# Shaping a nanobody against a DUF1653 domain-containing protein

The site on this DUF1653 domain-containing protein mixes aromatic rings with charged and polar groups across strands and loops. A binder must cover the rings while replacing the hydrogen bonds that the polar groups would otherwise make with water. All structures and binding outcomes here are computer predictions, not measurements.

Target sequence: MPPVPGIYRHYKGALYEVLGSAQHSENEETLVVYRALYGEYGLWVRPLAMFTETVEQDGQTRPRFALEKAF

Starting nanobody: EVQLQASGGGLVQAGGSLRLSCAASRSLSDMNFDGWYRQAPGKQRELVASIINGRLTMYPDSVKGRFAISRDNAENTVYLQMNSLKPEDTAVYYCNTLDESGDDFWGQGTQVTVSS

The two are predicted to dock like this:
Amino acid sequence: MPPVPGIYRHYKGALYEVLGSAQHSENEETLVVYRALYGEYGLWVRPLAMFTETVEQDGQTRPRFALEKAF
Amino acid sequence: EVQLQASGGGLVQAGGSLRLSCAASRSLSDMNFDGWYRQAPGKQRELVASIINGRLTMYPDSVKGRFAISRDNAENTVYLQMNSLKPEDTAVYYCNTLDESGDDFWGQGTQVTVSS
Repeated sequence: MPPVPGIYRHYKGALYEVLGSAQHSENEETLVVYRALYGEYGLWVRPLAMFTETVEQDGQTRPRFALEKAF
Repeated sequence: EVQLQASGGGLVQAGGSLRLSCAASRSLSDMNFDGWYRQAPGKQRELVASIINGRLTMYPDSVKGRFAISRDNAENTVYLQMNSLKPEDTAVYYCNTLDESGDDFWGQGTQVTVSS
């Protein structure tokens, strides 16, 4: 399921805004469209599976991007 | 790929101070979220300081007022000043940086041991 629009927190603490999802016109891959809420406030895309992946740190599994507040 | 090297750890008595350094292999001007973490034996790695856009700092209550993170872009280095150290601060300290796409980089850790 594509991520809902909202504020997401990276497991290292940085905040991002998910704007929604897009389909790649050539291969139909679902891409999550999001913006960093720090730095240059850049707009990024990331394949759905990579956006929703978990990371393992010190025996604990955490989402790379966790929903903090849905819009 | 950014490579990070943490240094400056060591043995210090309670109440003492240490300054940790995290040197980056390339300019930090593209990396706008930097942090320090620590891991004591048998415990999970925990955030102890972060700095956003080289300016906005955040600390958990356990170290607030004692630890200070800073960044020097000319030196490609992130620092952690640790004051009023307690035995509970004993841990391996790790630095990290996060690019805006959400890919992240860790440094090797440096051991800090605070004796009573």

Numbering runs sequentially along each chain, not by an antibody scheme. Each candidate is compared with the best design so far, called the parent sequence. The starting nanobody has no reliable modelled pose.

1. N96S, in CDR3, outperforms the starting sequence in silico. The nanobody now adopts a defined pose, with its Ser96 against the target's Lys12. The shorter polar side chain may leave more room for the lysine. This becomes the parent sequence.

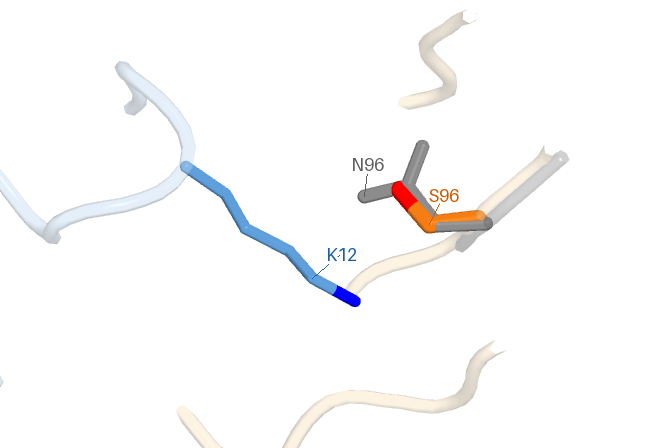
N96S beside Lys12, with the old side chain gray, the new one orange and target residues blue. These views use one predicted model apiece and draw its polar contacts as dashes; the description keeps to bonds found in a majority of the models.

2. L98Y, also in CDR3, ranks far worse. The binder's Leu98 rests against the target's His10, but with tyrosine there the model cannot place the nanobody reliably. A large, rigid ring probably does not fit this space.

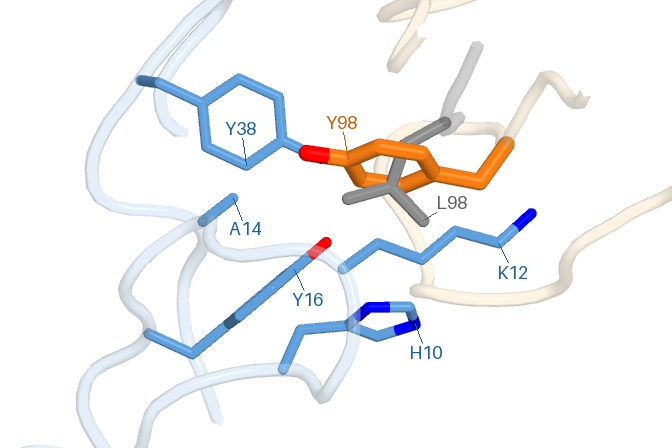
L98Y near the target's His10, Lys12 and Tyr16.

3. N32I + S96A + S101T underperforms badly in silico, leaving no credible pose. In the parent, CDR1's Asn32 lies against target Tyr38 and Gly39, while Ser101 in CDR3 hydrogen-bonds through its backbone to target Tyr34 and Arg46. Branched side chains might crowd these contacts, and alanine removes the hydroxyl near target Lys12. No single swap can be blamed.

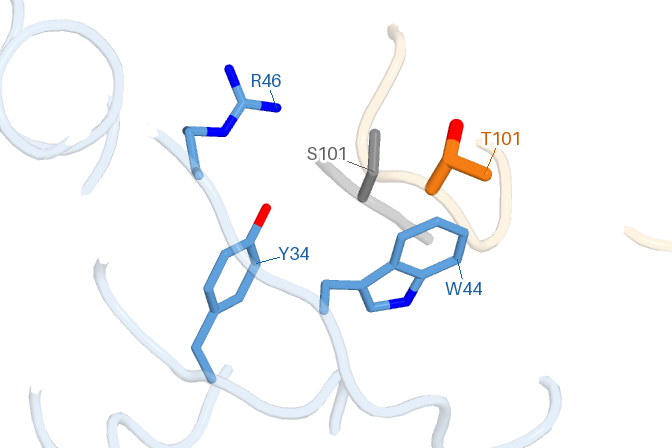
S101T overlaid on the parent's pose, with target Tyr34, Trp44 and Arg46.

4. N32F + S96T + G102N is much less likely to bind, by the model, and the pose dissolves. The backbone of Gly102, in CDR3, normally hydrogen-bonds to the target's His10, Tyr16 and Arg64. So close an approach may leave little room for a side chain, although the added bulk at binder positions 32 and 96 could also matter.

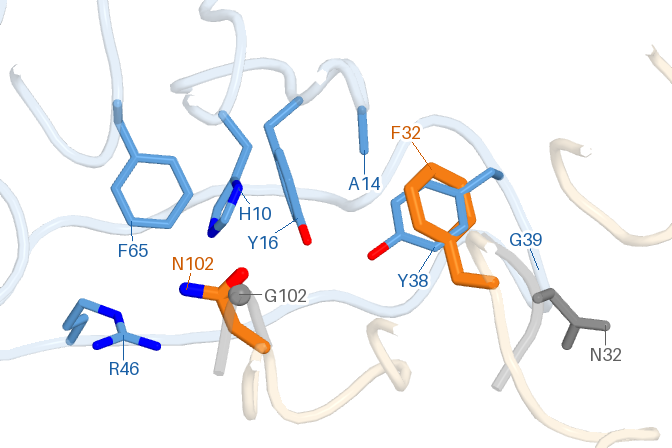
G102N and N32F overlaid on the parent's pose, with target His10, Tyr16 and Tyr38.

5. F33W + L98M + S101Q is predicted to stabilize the complex. CDR1's Trp33 still covers target Lys12 through Ala14 but leaves Tyr38. The binder's Met98 reaches target Lys12 as well as His10, perhaps because a flexible chain can adapt where tyrosine could not. Its Gln101 retains target Tyr34 and Trp44, though the hydrogen bond to Arg46 drops out, as do bonds elsewhere to Gln60 and Lys12. Credit cannot be divided, and all three swaps enter the parent sequence.

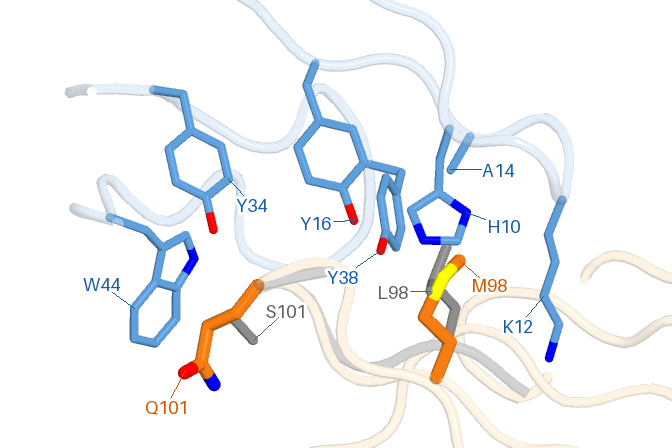
S101Q and L98M with the target's His10, Lys12, Tyr34 and Trp44.

6. I52L + G102F + D104E ranks far below the parent, with no dependable pose. CDR2's Ile52 had touched target Tyr38, and CDR3's Asp104 had hydrogen-bonded to target Tyr11 and formed salt bridges with Lys12 and Arg64. Glutamate keeps the charge but lengthens its reach, while phenylalanine puts a ring at the close-fitting glycine. Either could disrupt the fit.

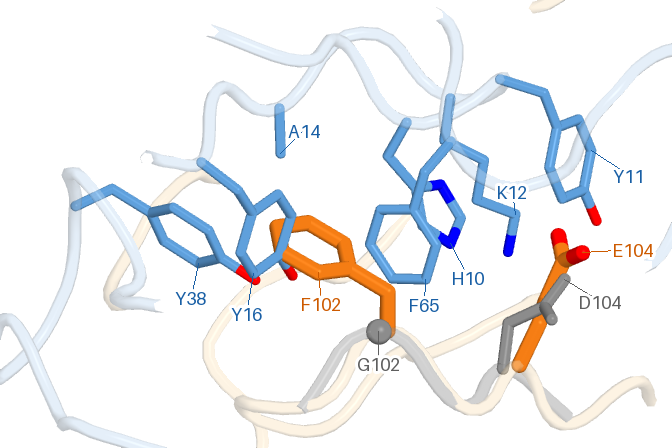
G102F and D104E overlaid on the parent's pose, with target His10, Tyr11, Lys12 and Tyr16.

7. I52Y + N53Q + D104S is predicted to destabilize the complex severely, and no clear pose remains. Serine cannot reproduce the salt bridges of the binder's Asp104. The other swaps enlarge CDR2 where Ile52 meets target Tyr38 and Asn53 hydrogen-bonds to the target's Gly39 backbone, so crowding is also plausible.

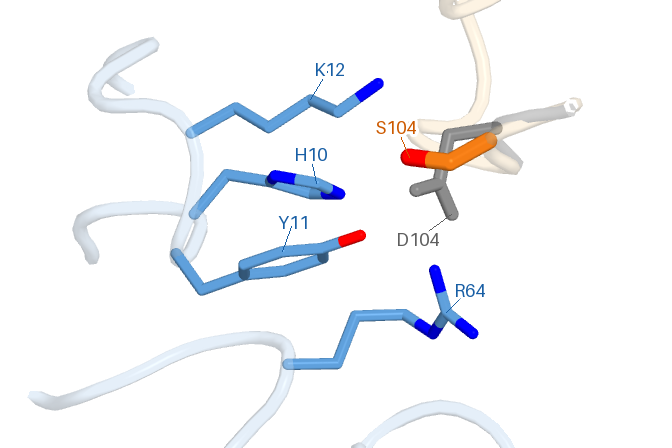
D104S overlaid on the parent's pose, with target Tyr11, Lys12 and Arg64.

8. N53D + Q101L + D104T also underperforms heavily in silico, losing the pose. Threonine removes the charge facing target Lys12 and Arg64, and aspartate lacks the amide donor that binder Asn53 may offer target Gly39. Leucine could in principle keep the backbone bond of binder Gln101, making it a less obvious suspect.

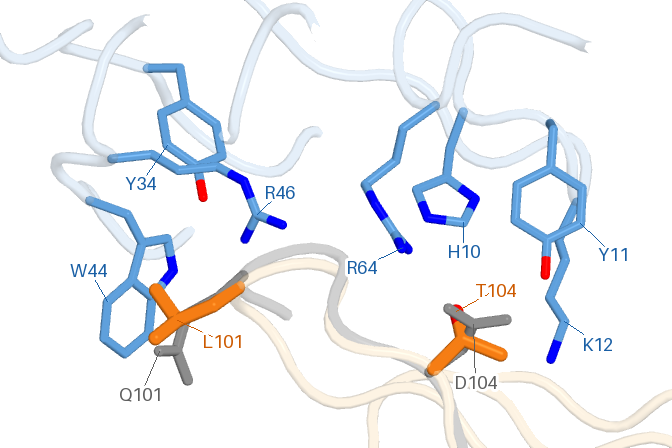
Q101L and D104T overlaid on the parent's pose, with target Lys12, Trp44 and Arg64.

9. E100K, in CDR3, ranks far worse, and the model finds no convincing arrangement. The side chain of the binder's Glu100 hydrogen-bonds to target Trp44 and the loop backbone from Glu40 to Gly42, while its own backbone bonds to Tyr16. These side-chain partners appear to need an acceptor, a role that lysine's positively charged amine cannot fill.

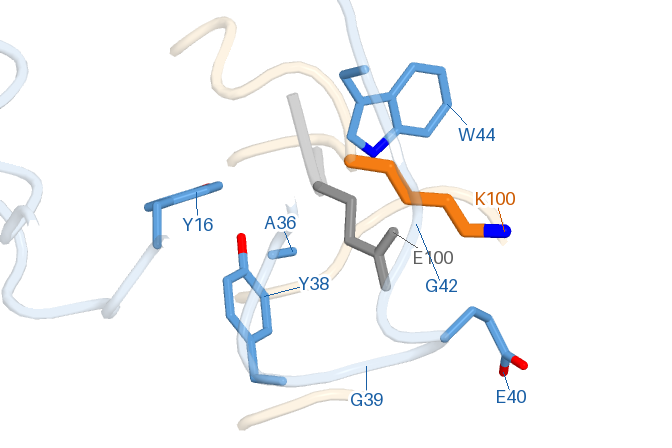
E100K overlaid on the parent's pose, with target Tyr16, Glu40, Gly42 and Trp44.

10. N32A + T97R + G102A underperforms in silico, though a pose survives. The binder's Ala32 only grazes target Tyr38, and Arg97 in CDR3 loses threonine's faint contact with target Lys12. Its Ala102 gives up glycine's backbone bonds, instead touching target Tyr16 and Phe65 and bonding to Arg46. Binder Glu100 also loses its bond to Tyr16, suggesting that even a methyl group may shift the loop, although the swap is not tested alone.

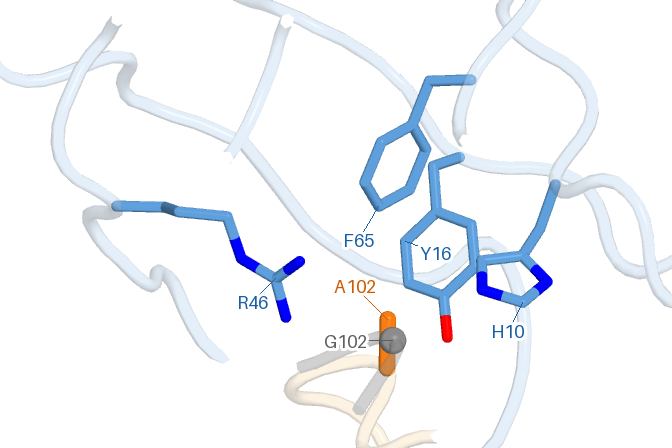
G102A with the target's His10, Tyr16, Arg46 and Phe65.

11. N53S + D99M + D103Y ranks level with the parent, which is retained. The binder's Ser53 loses the hydrogen bond to target Gly39, and CDR3's Met99 loses the backbone bond to target Tyr38. Binder Tyr103 lies against target Arg46 in place of a salt bridge. Those bonds seem dispensable, or are offset by new contacts such as binder Glu100's backbone bond to Tyr38.

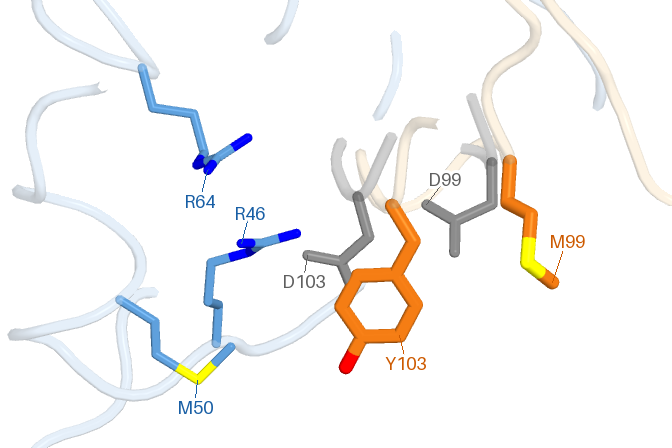
D99M and D103Y with the target's Arg46, Met50 and Arg64.

12. N32L + G102N + D103E is far less likely to bind, by the model, and has no settled pose. Leucine changes the surface facing target Tyr38, and glutamate extends the acid facing target Arg46. Since binder position 103 has just tolerated tyrosine, the replacement of Gly102 is a likelier cause.

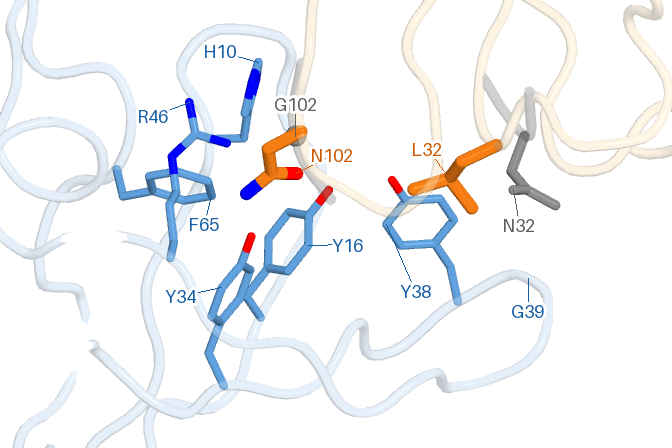
G102N and N32L overlaid on the parent's pose, with target His10, Tyr16 and Tyr38.

13. D99T leaves the predicted stability of the complex essentially unchanged and is not carried forward. The binder's Thr99 keeps aspartate's hydrogen bond to target Tyr38 amid some reshuffling of other contacts. That bond uses the binder's backbone, which probably explains why the charge is expendable.

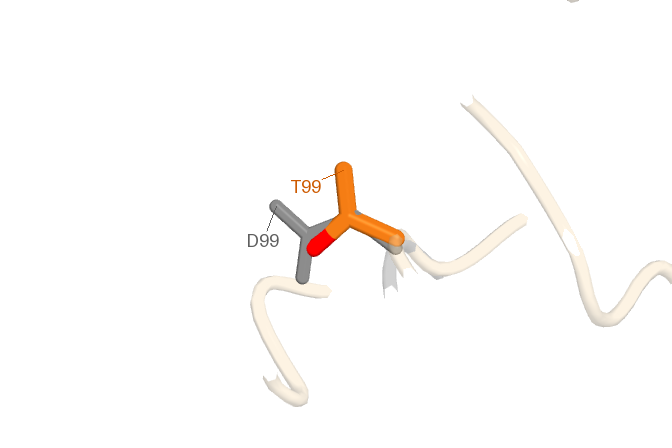
D99T, with no target residue near enough to be drawn.

14. N53K + S96D + D104I ranks far worse, with no trustworthy pose. The binder's Ser96, which now hydrogen-bonds to target Lys12, becomes an acid, while isoleucine removes the existing salt bridges to Lys12 and Arg64. Moving the charge does not appear to compensate, though the lysine introduced near target Gly39 clouds the interpretation.

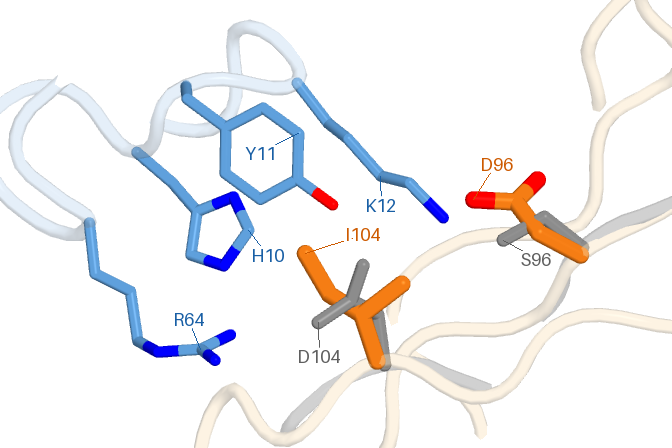
D104I and S96D overlaid on the parent's pose, with target Tyr11, Lys12 and Arg64.

15. N32L + L56P + T57P outperforms the parent by a wide margin in silico. The binder's Leu32 offers target Tyr38 a nonpolar surface, while neither CDR2 proline makes lasting contact with the target. The prolines may stiffen their loop, since nearby Ile52 gains contact with target Ala14 and Arg55 with target Tyr38. Binder Trp33 also gains a hydrogen bond to the target's Lys12 backbone, although binder Arg45 loses a salt bridge to target Asp58 and Asp99 its bond to Tyr38. The swaps cannot be credited separately, and together they form the new parent sequence.

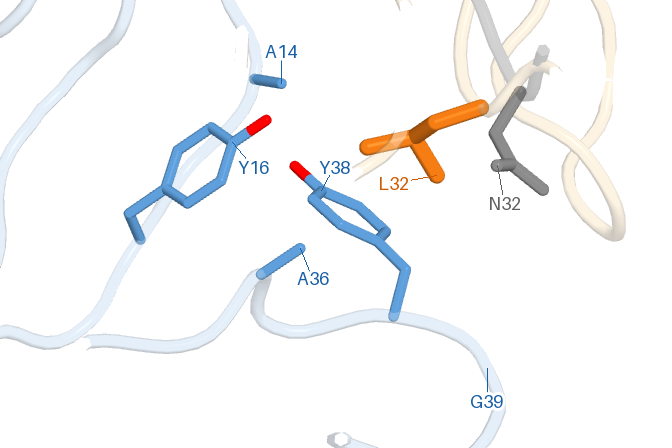
N32L with the target's Ala14, Tyr16, Ala36, Tyr38 and Gly39.

16. M31L + D34L + D103N performs on a par with the parent in silico and is not kept. Neither CDR1 position engages the target consistently, before or after. The binder's Asn103 replaces the salt bridge to target Arg46 with a hydrogen bond, again suggesting that this charge is optional.

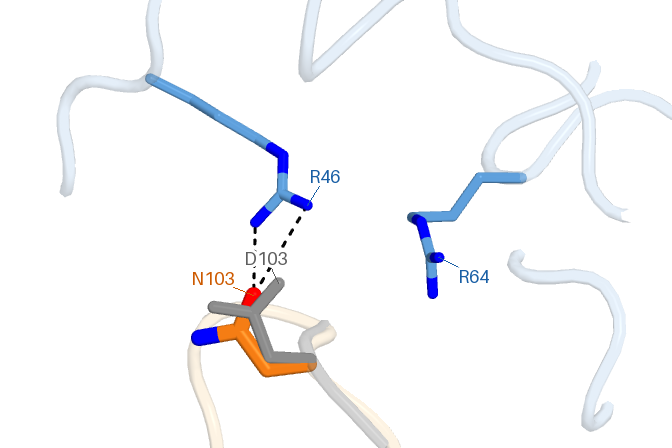
D103N with the target's Arg46 and Arg64.

17. E100D + D103G + D104N is predicted to destabilize the complex greatly, leaving the pose unresolved. At binder position 100, aspartate may be too short to reach target Trp44. The other swaps remove the acids facing target Arg46 and Arg64. Given the tolerance at position 103, the changes at 100 and 104 are more suspect.

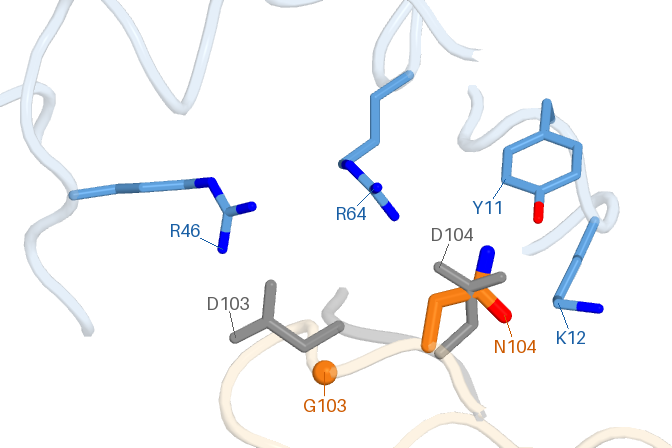
D104N and D103G overlaid on the parent's pose, with target Tyr11, Lys12, Arg46 and Arg64.

18. R55Y + D103L + D104F falls far down the ranking and yields no reliable pose. Tyrosine alters CDR2's contact with target Tyr38. The two hydrophobic swaps in CDR3 remove the charged partners of target Arg46 and Arg64, a plausible source of the loss.

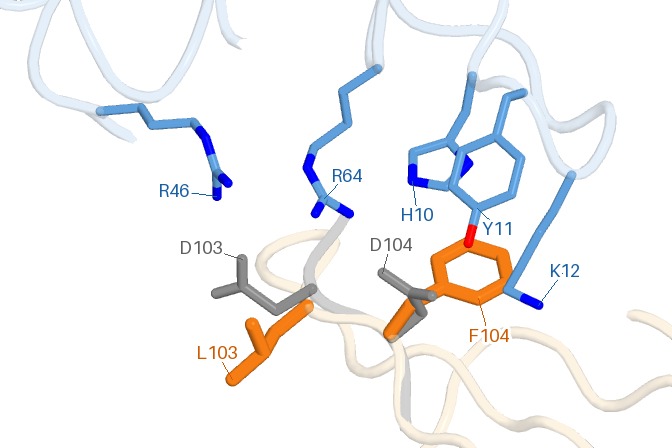
D104F and D103L overlaid on the parent's pose, with target Tyr11, Lys12, Arg46 and Arg64.

19. L32G + R55Y + D104R is much less likely to bind, by the model, which finds no firm pose. Glycine removes the binder's leucine from target Tyr38, and tyrosine changes another contact with that ring. Arginine at binder position 104 would probably be repelled by target Lys12 and Arg64.

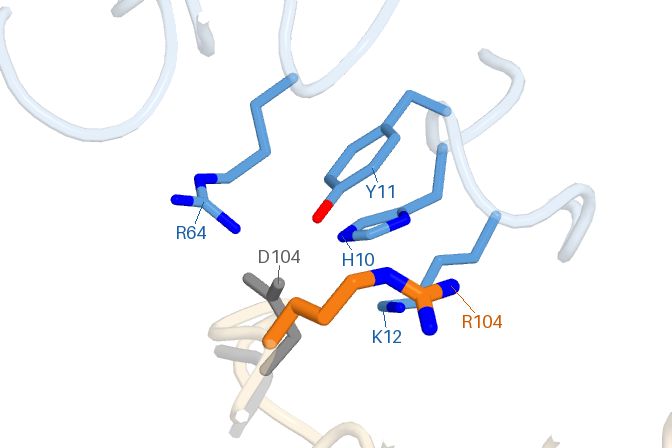
D104R overlaid on the parent's pose, with target Tyr11, Lys12 and Arg64.

The best design is candidate 15, which carries N32L + F33W + L56P + T57P + N96S + L98M + S101Q. It ranks far above the start, with a confidently predicted interface.

Final sequence: EVQLQASGGGLVQAGGSLRLSCAASRSLSDMLWDGWYRQAPGKQRELVASIINGRPPMYPDSVKGRFAISRDNAENTVYLQMNSLKPEDTAVYYCSTMDEQGDDFWGQGTQVTVSS

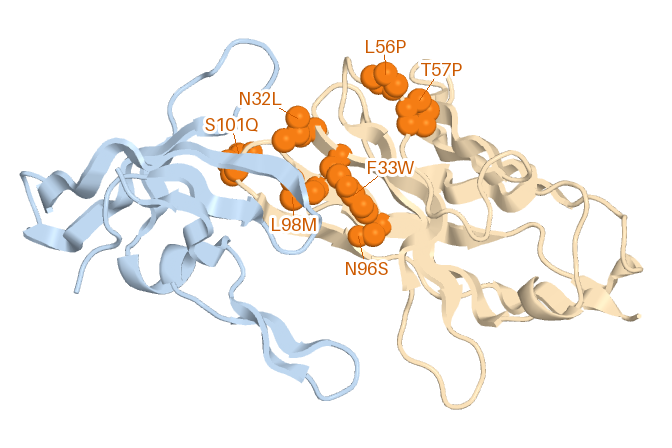
The final complex, with the target pale blue, the binder pale orange and side chains that differ from the start as orange spheres.

Against this target, the predictions favor a CDR3 that lies close enough to hydrogen-bond through its backbone, from positions 100 to 102, to the target's His10, Tyr16, Tyr34, Arg46 and Arg64. They favor glutamate at binder position 100 for target Trp44, glycine at 102, and aspartate at 104 for target Tyr11, Lys12 and Arg64. Every candidate that replaces one of these ranks worse, although only Glu100 is changed alone.

Around the target's His10 and Lys12, the favored binder has a small serine at 96, a flexible methionine at 98 and tryptophan at 33. Its Leu32, Ile52 and Arg55 cover target Tyr38, possibly helped by prolines at 56 and 57, and its framework residues Gln39, Gln44 and Arg45 meet target Asp58. Binder positions 31, 34, 99 and 103 appear forgiving. The predictions argue most directly against tyrosine at 98 and lysine at 100, and they also discourage adding a side chain at 102 or replacing the aspartate at 104.